# Nanobody designs against an alphaproteobacterial solute-binding protein

The target, a solute-binding protein family 3/N-terminal domain-containing protein from Alphaproteobacteria: MEIARHLLPNLGVPSIQFIETEFSELLDGLTDGRWAMTTGLFITEARRERVDFSRPIWELPDGLLIRSETAADIHGYTSLAQSPTRRLGIIQDQVQHQTARRLGVPNDRISLFNTYEAAAHAVRAGTIDAYASVALAHRGHLALNPDPYLTVVEVPSTEKPPERGGFAFAKTDASLRQAVDTALTAFVNTPPHHALAARFGFSLPA

The starting nanobody (VHH): DVQLQASGGGSVQAGGSLRLSCVASQNIILFDFMGWYRQVPGSQRERVALISILVQQLAGSVEGRFTISRDNAKNSIYLQMNNLKPEDSAVYYCRANNDDDYWGQGTQVTVSS

A model of the two together, with the target as the first chain:
């Protein structure tokens, strides 16, 4: 709970207990009063029916792996849809297929792959122009396999809102959630927040 | 439908090392948590390690000896097990959670004294 360790002393809370539990108990323990706040979880509408969340503490935007020479031309799914010839690779059965289709990328310009390595190779070889995944996956790949001829373009949030994570709270505990939100506002974009994002490899919320 | 495939188990002398791998059939970044659990016959499964966007946590009994990591491009998590003890002998399972709960098939780890 690295972000919590930076935030909670500033809230005036007299003590902090960290409770280890199973994932399946996290939301139940909030509603049962066994704890006041969870670790960061993905924010979903289904979960919002049971609990409230802090403001987002991380974002996971989609990203396109492209050849560096095409970076001026490829800005997201929409630029691929508007191109008469650009081809897009996607791993079979991943959500990026639905997203690309919704944003107008024609099915006859989408190639499906079974592995990251096959799709990345196809970008490098020029048989496709972009490979859509979560940007974090592409950045992790390039960190382990540097290649100056490849780069990552983040998909704009206006095309696809990124998946977001936040701390969860019981719906009956609005005062603690609001206090944490205030502390997060002071923490976001600080050097400690950037250090955590770099250390764990996630994008910072706006 | 998500499938998790665990591998890397085997037999080793006490003090040795093993590396377990778990490959998911979909993008692991989108799970809230992944982790490793172990079970000896006649006991409940116990959590060994947990990993998420912000959390890497080891059980106290393995802290300092085991390390959990992830490779988002390969849709994999790993458990590096160093300085293995006979007490670490178990079937190791990987697990992934979002609103659904997924378990891999186990891989046997056997540590002889």
């Amino acid at each position: 709970m690295e972000i919590a360790r930076h935030l909670l002393p500033n809230l005036g809370v007299p003590s902090i207990q960290f409770i280890e539990t199973e994932f399946s108990e996290l939301l139940d323990g909030l509603t049962d009063g066994r704890w006041a706040m969870t670790t960061g979880l993905f924010i979903t509408e289904a979960r919002r029916e049971r609990v409230d969340f802090s403001r987002p503490i991380w974002e996971l935007p989609d990203g396109l792996l492209i050849r560096s020479e095409t970076a001026a031309d490829i800005h997201g799914y929409t630029s691929l849809a508007q191109s008469p010839t650009r081809r897009l690779g996607i791993i079979q059965d991943q959500v990026q297929h639905q997203t690309a289709r919704r944003l107008g990328v024609p099915n006859d310009r989408i190639s499906l792959f079974n592995t990251y390595e096959a799709a990345a190779h196809a970008v490098r070889a020029g048989t496709i122009d972009a490979y859509a995944s979560v940007a974090l996956a592409h950045r992790g790949h390039l960190a382990l396999n540097p290649d100056p001829y490849l780069t990552v373009v983040e998909v704009p949030s206006t095309e696809k809102p990124p998946e977001r994570g936040g701390f969860a709270f019981a719906k009956t505990d609005a005062s603690l959630r609001q206090a944490v939100d205030t502390a997060l506002t002071a923490f976001v974009n600080t050097p400690p927040h950037h250090a955590l994002a770099a250390r764990f490899g996630f994008s910072l919320p706006a | 439908d998500v499938q998790l495939q665990a591998s890397g188990g085997g037999s080793v002398q006490a003090g040795g090392s093993l590396r377990l791998s778990c490959v998911a059939s979909q993008n692991i970044i989108l799970f809230d948590f992944m982790g490793w659990y172990r079970q000896v016959p006649g006991s409940q499964r116990e959590r060994v390690a947990l990993i998420s966007i912000l959390v890497q946590q080891l059980a106290g009994s393995v802290e300092g000896r085991f390390t959990i990591s992830r490779d988002n491009a390969k849709n994999s998590i790993y458990l590096q097990m160093n300085n293995l003890k006979p007490e670490d002998s178990a079937v190791y399972y990987c697990r992934a959670n979002n609103d659904d709960d997924y378990w891999g098939q186990g891989t046997q780890v056997t540590v002889s004294s």

The site has a hydrophobic region, where the binder's CDR1 and CDR2 meet target Trp58, Leu60, Val134, Leu136 and Phe202. Elsewhere, CDR1 and CDR3 share target Phe23, and the binder forms salt bridges with target Glu20, Glu22 and Arg47. Residues are numbered sequentially along each chain, not by an antibody scheme. All structures and binding effects here are computed predictions, not laboratory measurements.

## Trial 1: binder position 32

Carrying tyrosine in place of Asp32, the binder is predicted to be much weaker than the starting design. In CDR1, Asp32 forms a salt bridge with target Arg47 and a hydrogen bond to the target's Phe42 backbone, beside Phe23 and Leu41. A bulky, neutral ring probably cannot take over that role, and no reliable pose emerges. The swap is dropped.

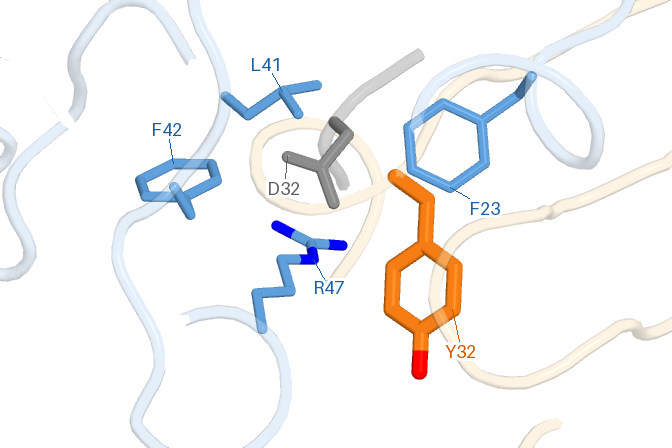
Tyrosine (orange) in place of Asp32 (gray), with target Phe23, Leu41, Phe42 and Arg47 (blue). Throughout, dashed lines are the polar contacts of just the one model drawn; the discussion ignores those that don't recur across predictions.

## Trial 2: binder positions 32 and 54

The variant with glutamate in place of Asp32 and tryptophan in place of Leu54 is modelled as a weaker binder. Glutamate keeps the charge but adds length, while tryptophan brings bulk to a CDR2 position that meets target Ile3, Ile57, Trp58 and Phe202. Either could disturb the fit, but the pose is too uncertain to tell. Neither is kept.

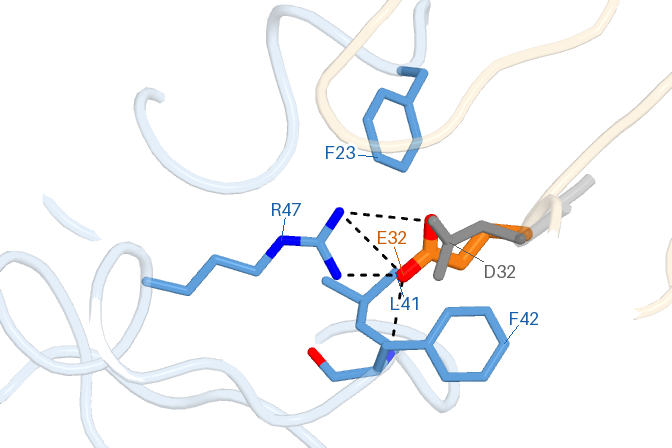
Glutamate in place of Asp32, with target Phe23, Leu41, Phe42 and Arg47.

## Trial 3: binder position 29

With tyrosine in place of Ile29, predicted binding is enhanced. This CDR1 residue still rests against target Leu60 and Val134, though it gives up Leu136 and Ala137. Binder Asn27 gains a hydrogen bond to target Gln94, and binder Ala73 leaves target His141. A broad ring may cover the aliphatic surface better than isoleucine does. This becomes the best design so far.

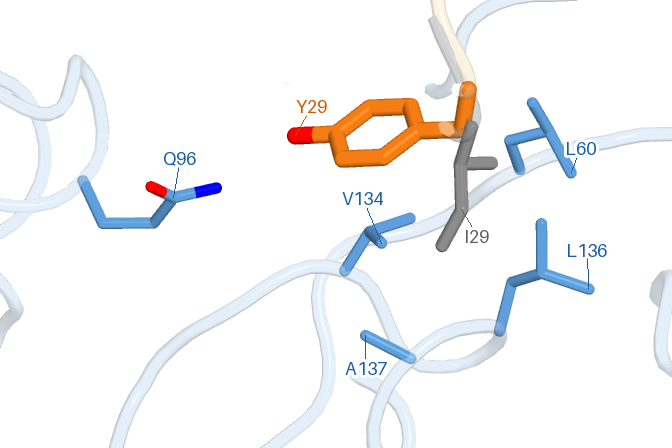
Tyrosine in place of Ile29, with target Leu60, Gln96, Val134, Leu136 and Ala137.

## Trial 4: binder positions 53 and 56

Carrying methionine in place of Ile53 and isoleucine in place of Gln56, the binder forms a stronger predicted interaction than the best design so far. Met53 keeps target Trp58, Leu60 and Phe202 and also reaches Leu136. Ile56 settles against target Phe200, which glutamine only grazes. Fuller hydrophobic packing by CDR2 plausibly outweighs the lost hydrogen bond between binder Tyr37 and target Glu22, though the credit cannot be divided. Both swaps are carried forward.

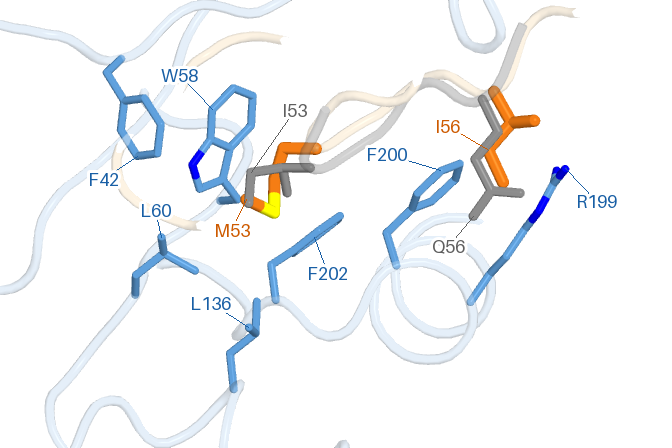
Methionine in place of Ile53 and isoleucine in place of Gln56, with target Trp58, Leu60, Leu136, Phe200 and Phe202.

## Trial 5: binder position 55

Carrying isoleucine in place of Val55, the binder is predicted to be about as strong as before. Valine only skims target Thr39 and Phe200, whereas isoleucine makes firm contact with Thr39. One extra carbon apparently adds too little to matter, and Val55 stays.

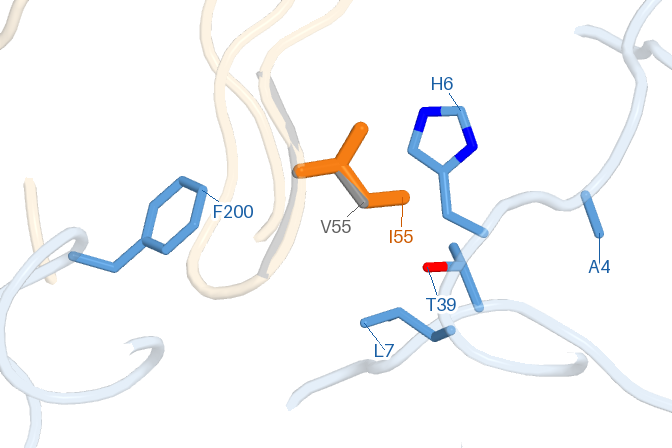
Isoleucine in place of Val55, with target Ala4, His6, Leu7, Thr39 and Phe200.

## Trial 6: binder position 31

The variant with valine in place of Phe31 is modelled as essentially no different in strength. Both side chains merely brush target Phe42, which suggests that the ring contributes little to the interface. The swap is not kept.

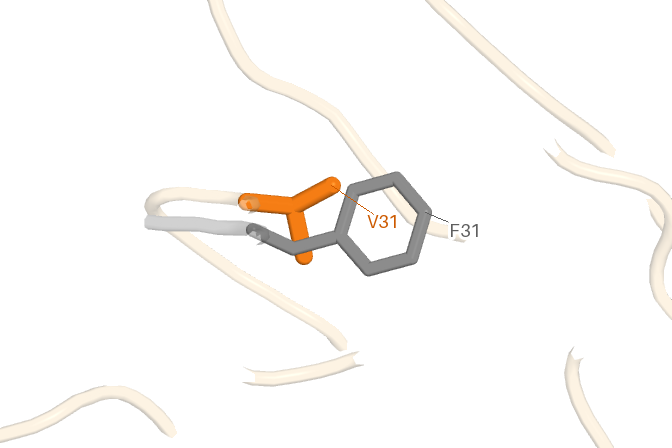
Valine in place of Phe31, with no target residue close enough to draw.

## Trial 7: binder positions 55 and 97

With phenylalanine in place of Val55 and aspartate in place of Asn97, computed binding improves. Phe55 lies against target Thr39, CDR3's Asp97 keeps asparagine's contact with target Phe23, and binder Phe33 now reaches target Leu26. Isoleucine also meets Thr39 without benefit, so that contact alone is an unlikely explanation. The larger ring, the new charge or both may be responsible, and both swaps join the best design so far.

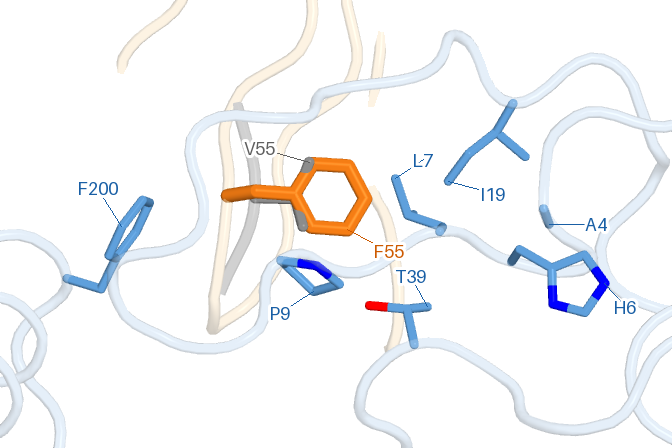
Phenylalanine in place of Val55, with target Leu7, Pro9, Ile19, Thr39 and Phe200.

## Trial 8: binder positions 31 and 54

Carrying methionine in place of both Phe31 and Leu54, the binder forms a predicted interaction that matches the best design so far. Met31 remains peripheral. Met54 keeps leucine's contacts with target Ile57, Trp58 and Phe167, trading Phe202 for Ile3 and Gly40. A flexible hydrophobic chain of similar size seems to fill this space equally well. Neither swap is adopted.

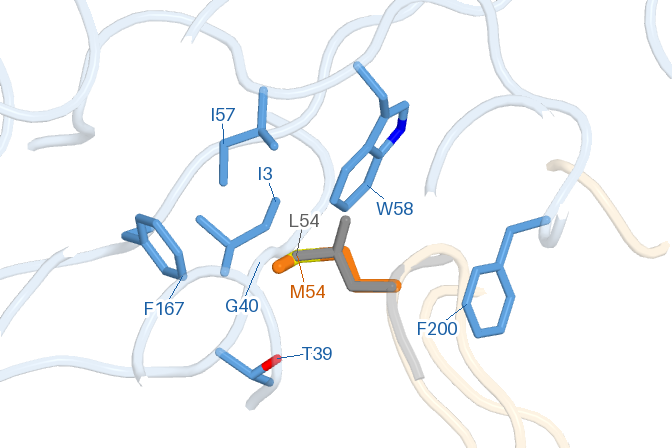
Methionine in place of Leu54, with target Ile3, Gly40, Ile57, Trp58 and Phe167.

## Trial 9: binder positions 52 and 95

Carrying proline in place of Ser52 and lysine in place of Arg95, the binder is expected to be far weaker. Ser52 has little target contact, but proline could distort CDR2. Lysine keeps the charge with which Arg95 pairs with target Glu22, yet has a shorter reach. With no dependable pose, these remain guesses, and both swaps are discarded.

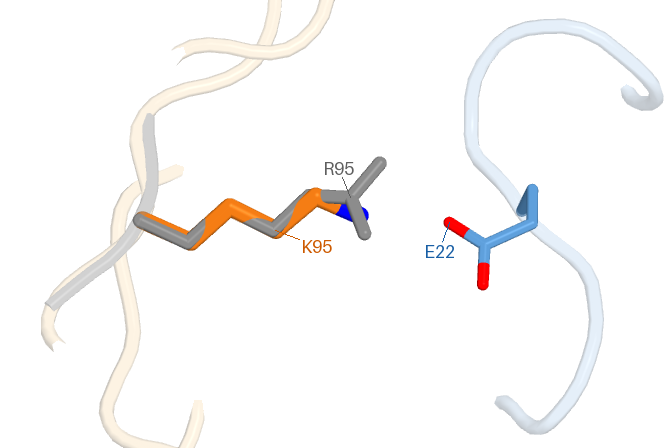
Lysine in place of Arg95, laid onto the earlier design's pose, with target Glu22.

## Trial 10: binder positions 27 and 97

The variant with threonine in place of Asn27 and phenylalanine in place of Asp97 is modelled as an equally strong binder. Position 27 is only in glancing contact with target Gln94, before and after. Phe97 keeps target Phe23 and adds Ser24, while binder Leu50 and Arg95 also close in on Phe23. The added contacts bring no net gain, and a negative charge at 97 seems dispensable. Neither swap is kept.

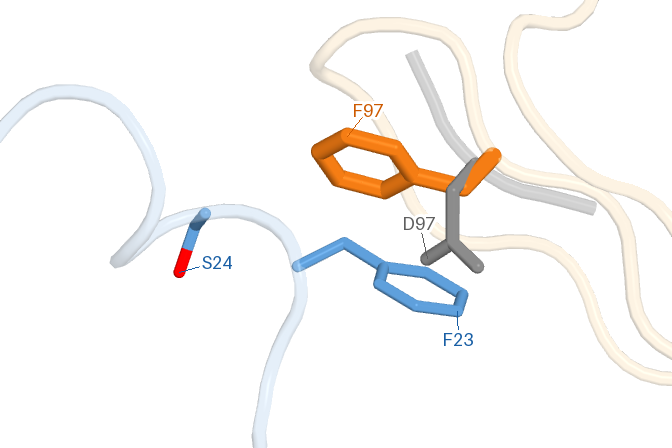
Phenylalanine in place of Asp97, with target Phe23 and Ser24.

## Trial 11: binder positions 29 and 54

With methionine in place of Tyr29 and threonine in place of Leu54, predicted binding is greatly diminished. Tyr29 by now spans target Leu60, Val134 and Leu136, and methionine loses Val134. The smaller, more polar Thr54 holds target Trp58 and Phe202 but loses Ile57 and Phe167. Binder Met53 also slips off target Leu136. Thinner hydrophobic packing is the likely cause, and both swaps are dropped.

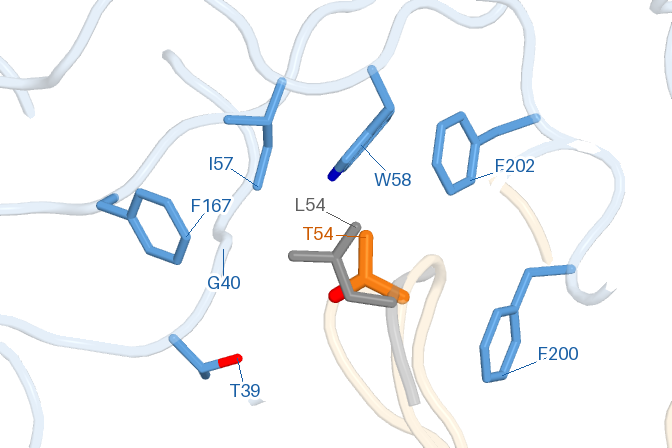
Threonine in place of Leu54, with target Ile57, Trp58, Phe167 and Phe202.

## Trial 12: binder positions 32 and 57

Carrying tyrosine in place of both Asp32 and Gln57, the binder forms a far weaker predicted interaction and has no trustworthy pose. Tyr32 again removes the charge facing target Arg47, which could suffice, given trial 1. That obscures any effect of replacing Gln57, a CDR2 residue lying against target Phe18. Neither swap is retained.

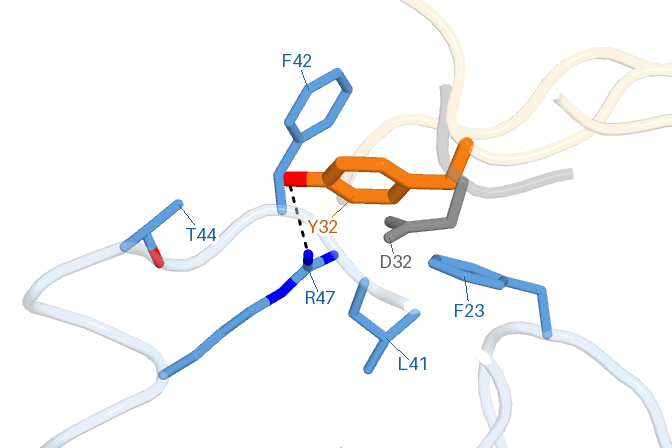
Tyrosine in place of Asp32, with target Phe23, Leu41, Phe42, Thr44 and Arg47.

## Trial 13: binder positions 31 and 55

Carrying leucine in place of Phe31 and tyrosine in place of Phe55, the binder is predicted to be weaker than the best design so far. Leu31 stays at the margin. Tyr55 loosens the contact with target Thr39 and only skims Met1, Glu2 and Phe200, while binder Phe33 loses target Leu26. Since position 31 tolerates other swaps, the added hydroxyl at 55 is the likelier cause. Both are set aside.

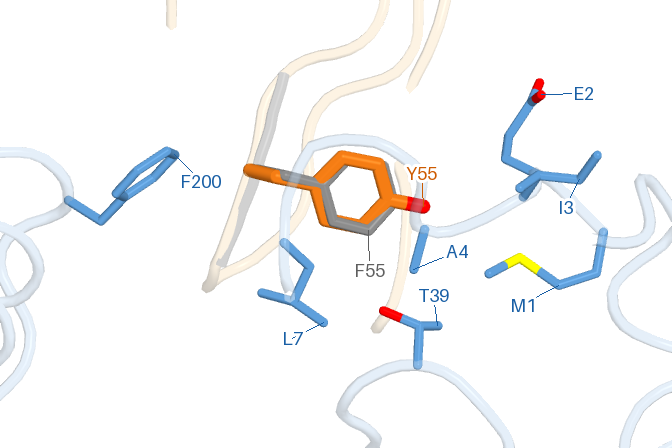
Tyrosine in place of Phe55, with target Met1, Glu2, Thr39 and Phe200.

## Trial 14: binder position 31

The variant with methionine in place of Phe31 is modelled as binding about equally well. Methionine, too, hardly reaches target Phe42. Binder Leu54 loses target Phe167 and binder Arg95 loses its salt bridge to target Glu22, so neither contact looks essential. The result also suggests that Met54 is itself neutral in trial 8. Phe31 stays.

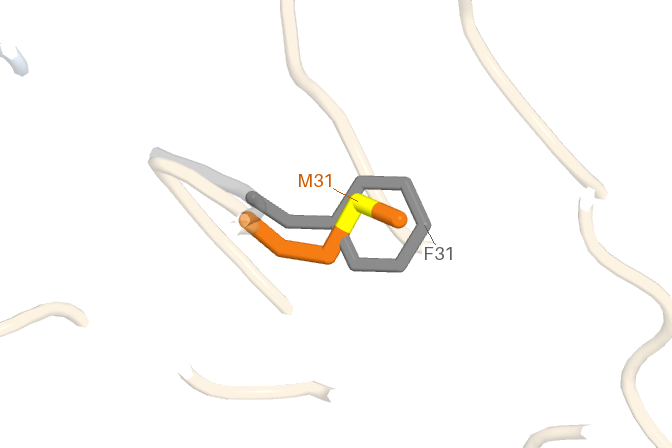
Methionine in place of Phe31, with no target residue close enough to draw.

## Trial 15: binder position 52

With alanine in place of Ser52, computed binding is diminished. Serine only grazes target Phe200, and alanine makes no lasting contact, so the effect is probably indirect. Binder Tyr29, Met53 and Leu54 lose target Leu136, Phe202 and Phe167 respectively, although some contacts form elsewhere. The serine hydroxyl may help shape CDR2, which would also fit the proline variant. Ser52 is retained.

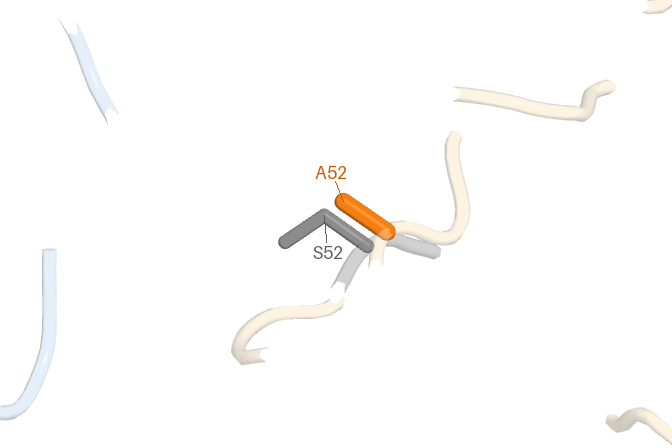
Alanine in place of Ser52, with no target residue close enough to draw.

## Trial 16: binder positions 54 and 56

Carrying glycine in place of Leu54 and valine in place of Ile56, the binder forms a weaker predicted interaction. Glycine has no side chain to set against target Ile57, Trp58, Phe167 and Phe202, and the shorter valine scarcely reaches target Phe200. Both swaps remove hydrophobic contact, so either may contribute. Neither is kept.

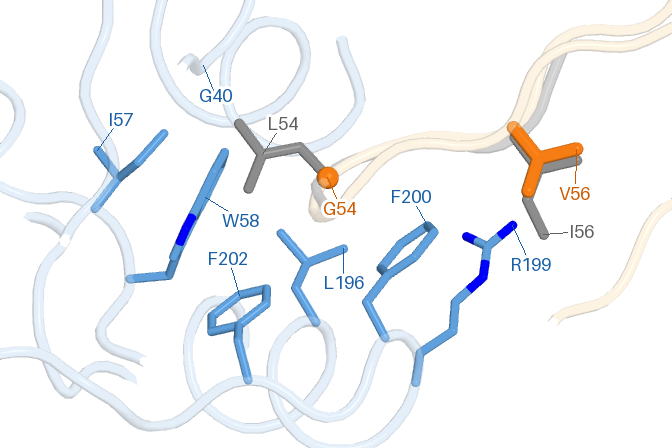
Glycine in place of Leu54 and valine in place of Ile56, with target Ile57, Trp58, Phe200 and Phe202.

## Trial 17: binder positions 50 and 57

Carrying aspartate in place of Leu50 and valine in place of Gln57, the binder is expected to be weaker. Val57 loses glutamine's contact with target Phe18, and binder Phe33 leaves target Leu26. Position 50 has no stable target contact in either form, though a charge there might unsettle nearby binder residues. Both swaps are dropped.

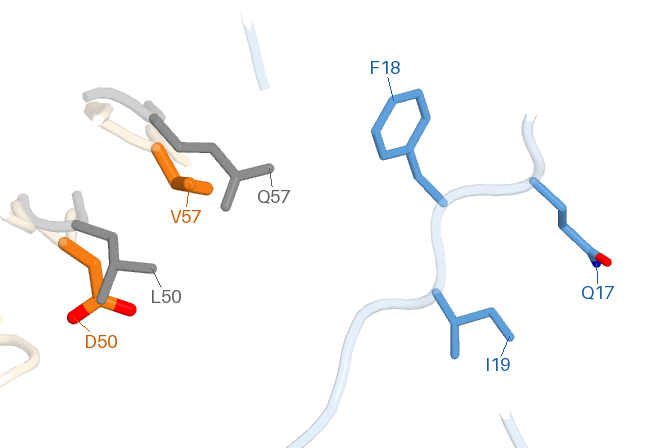
Valine in place of Gln57 and aspartate in place of Leu50, with target Gln17, Phe18 and Ile19.

## Trial 18: binder positions 29 and 99

The variant with valine in place of Tyr29 and glycine in place of Asp99 is modelled as a much weaker binder. Val29 still meets target Leu60, Val134 and Leu136, but with a smaller side chain. Gly99 removes CDR3's salt bridge to target Arg47. Binder Asp32 also loses target Leu41, and binder Phe33 loses target Leu26 and Thr39, suggesting wider loosening that either swap could cause. Neither is adopted.

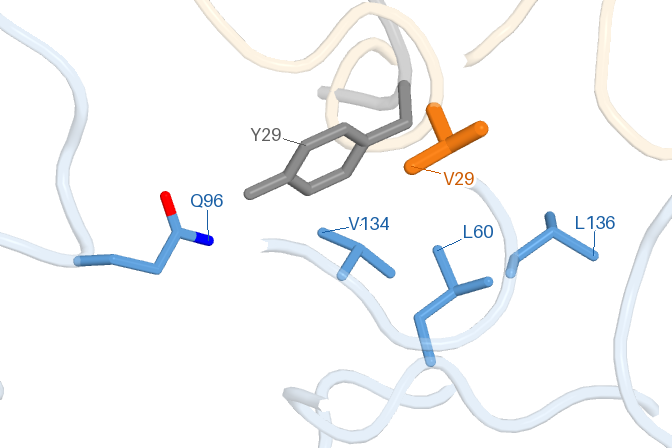
Valine in place of Tyr29, with target Leu60, Gln96, Val134 and Leu136.

## The final design

The overall best comes from trial 7 and carries Tyr29, Met53, Phe55, Ile56 and Asp97. It is predicted to bind far better than the starting design, with a confidently modelled interface.

Its sequence: DVQLQASGGGSVQAGGSLRLSCVASQNIYLFDFMGWYRQVPGSQRERVALISMLFIQLAGSVEGRFTISRDNAKNSIYLQMNNLKPEDSAVYYCRADNDDDYWGQGTQVTVSS

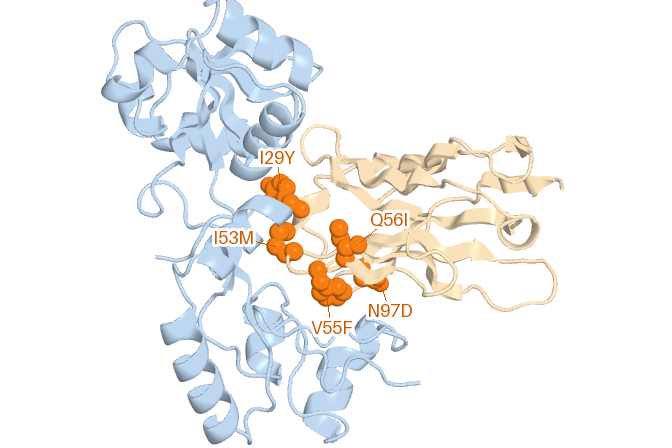
The final complex, with the target pale blue, the binder pale orange and the side chains that differ from the start as orange spheres.

## What this target wants from a binder

The predictions favor substantial hydrophobic side chains over the target's nonpolar region. Binder Tyr29 covers target Leu60, Val134 and Leu136, and Met53 spans target Trp58, Leu60, Leu136 and Phe202. Position 54 suits leucine or methionine against target Ile57 and Trp58. Ile56 meets target Phe200, and Phe55 meets target Thr39. Of these preferences, only Tyr29 rests on a single swap.

They also favor keeping binder Asp32 and Asp99 opposite target Arg47, with the clearest evidence for Asp32, and Ser52 as a probable support for CDR2. Binder Phe33 against target Phe23, Arg95 opposite target Glu22 and Gln57 beside target Phe18 complete the main contacts, though none is tested alone. Binder positions 31, 27 and 97 appear more tolerant.

The swaps to avoid on their own evidence are tyrosine at 32 and alanine at 52. Paired swaps also argue, less firmly, against glutamate at 32, proline at 52, tryptophan or small residues at 54, tyrosine at 55, and shrinking the side chain at 29, 56 or 99.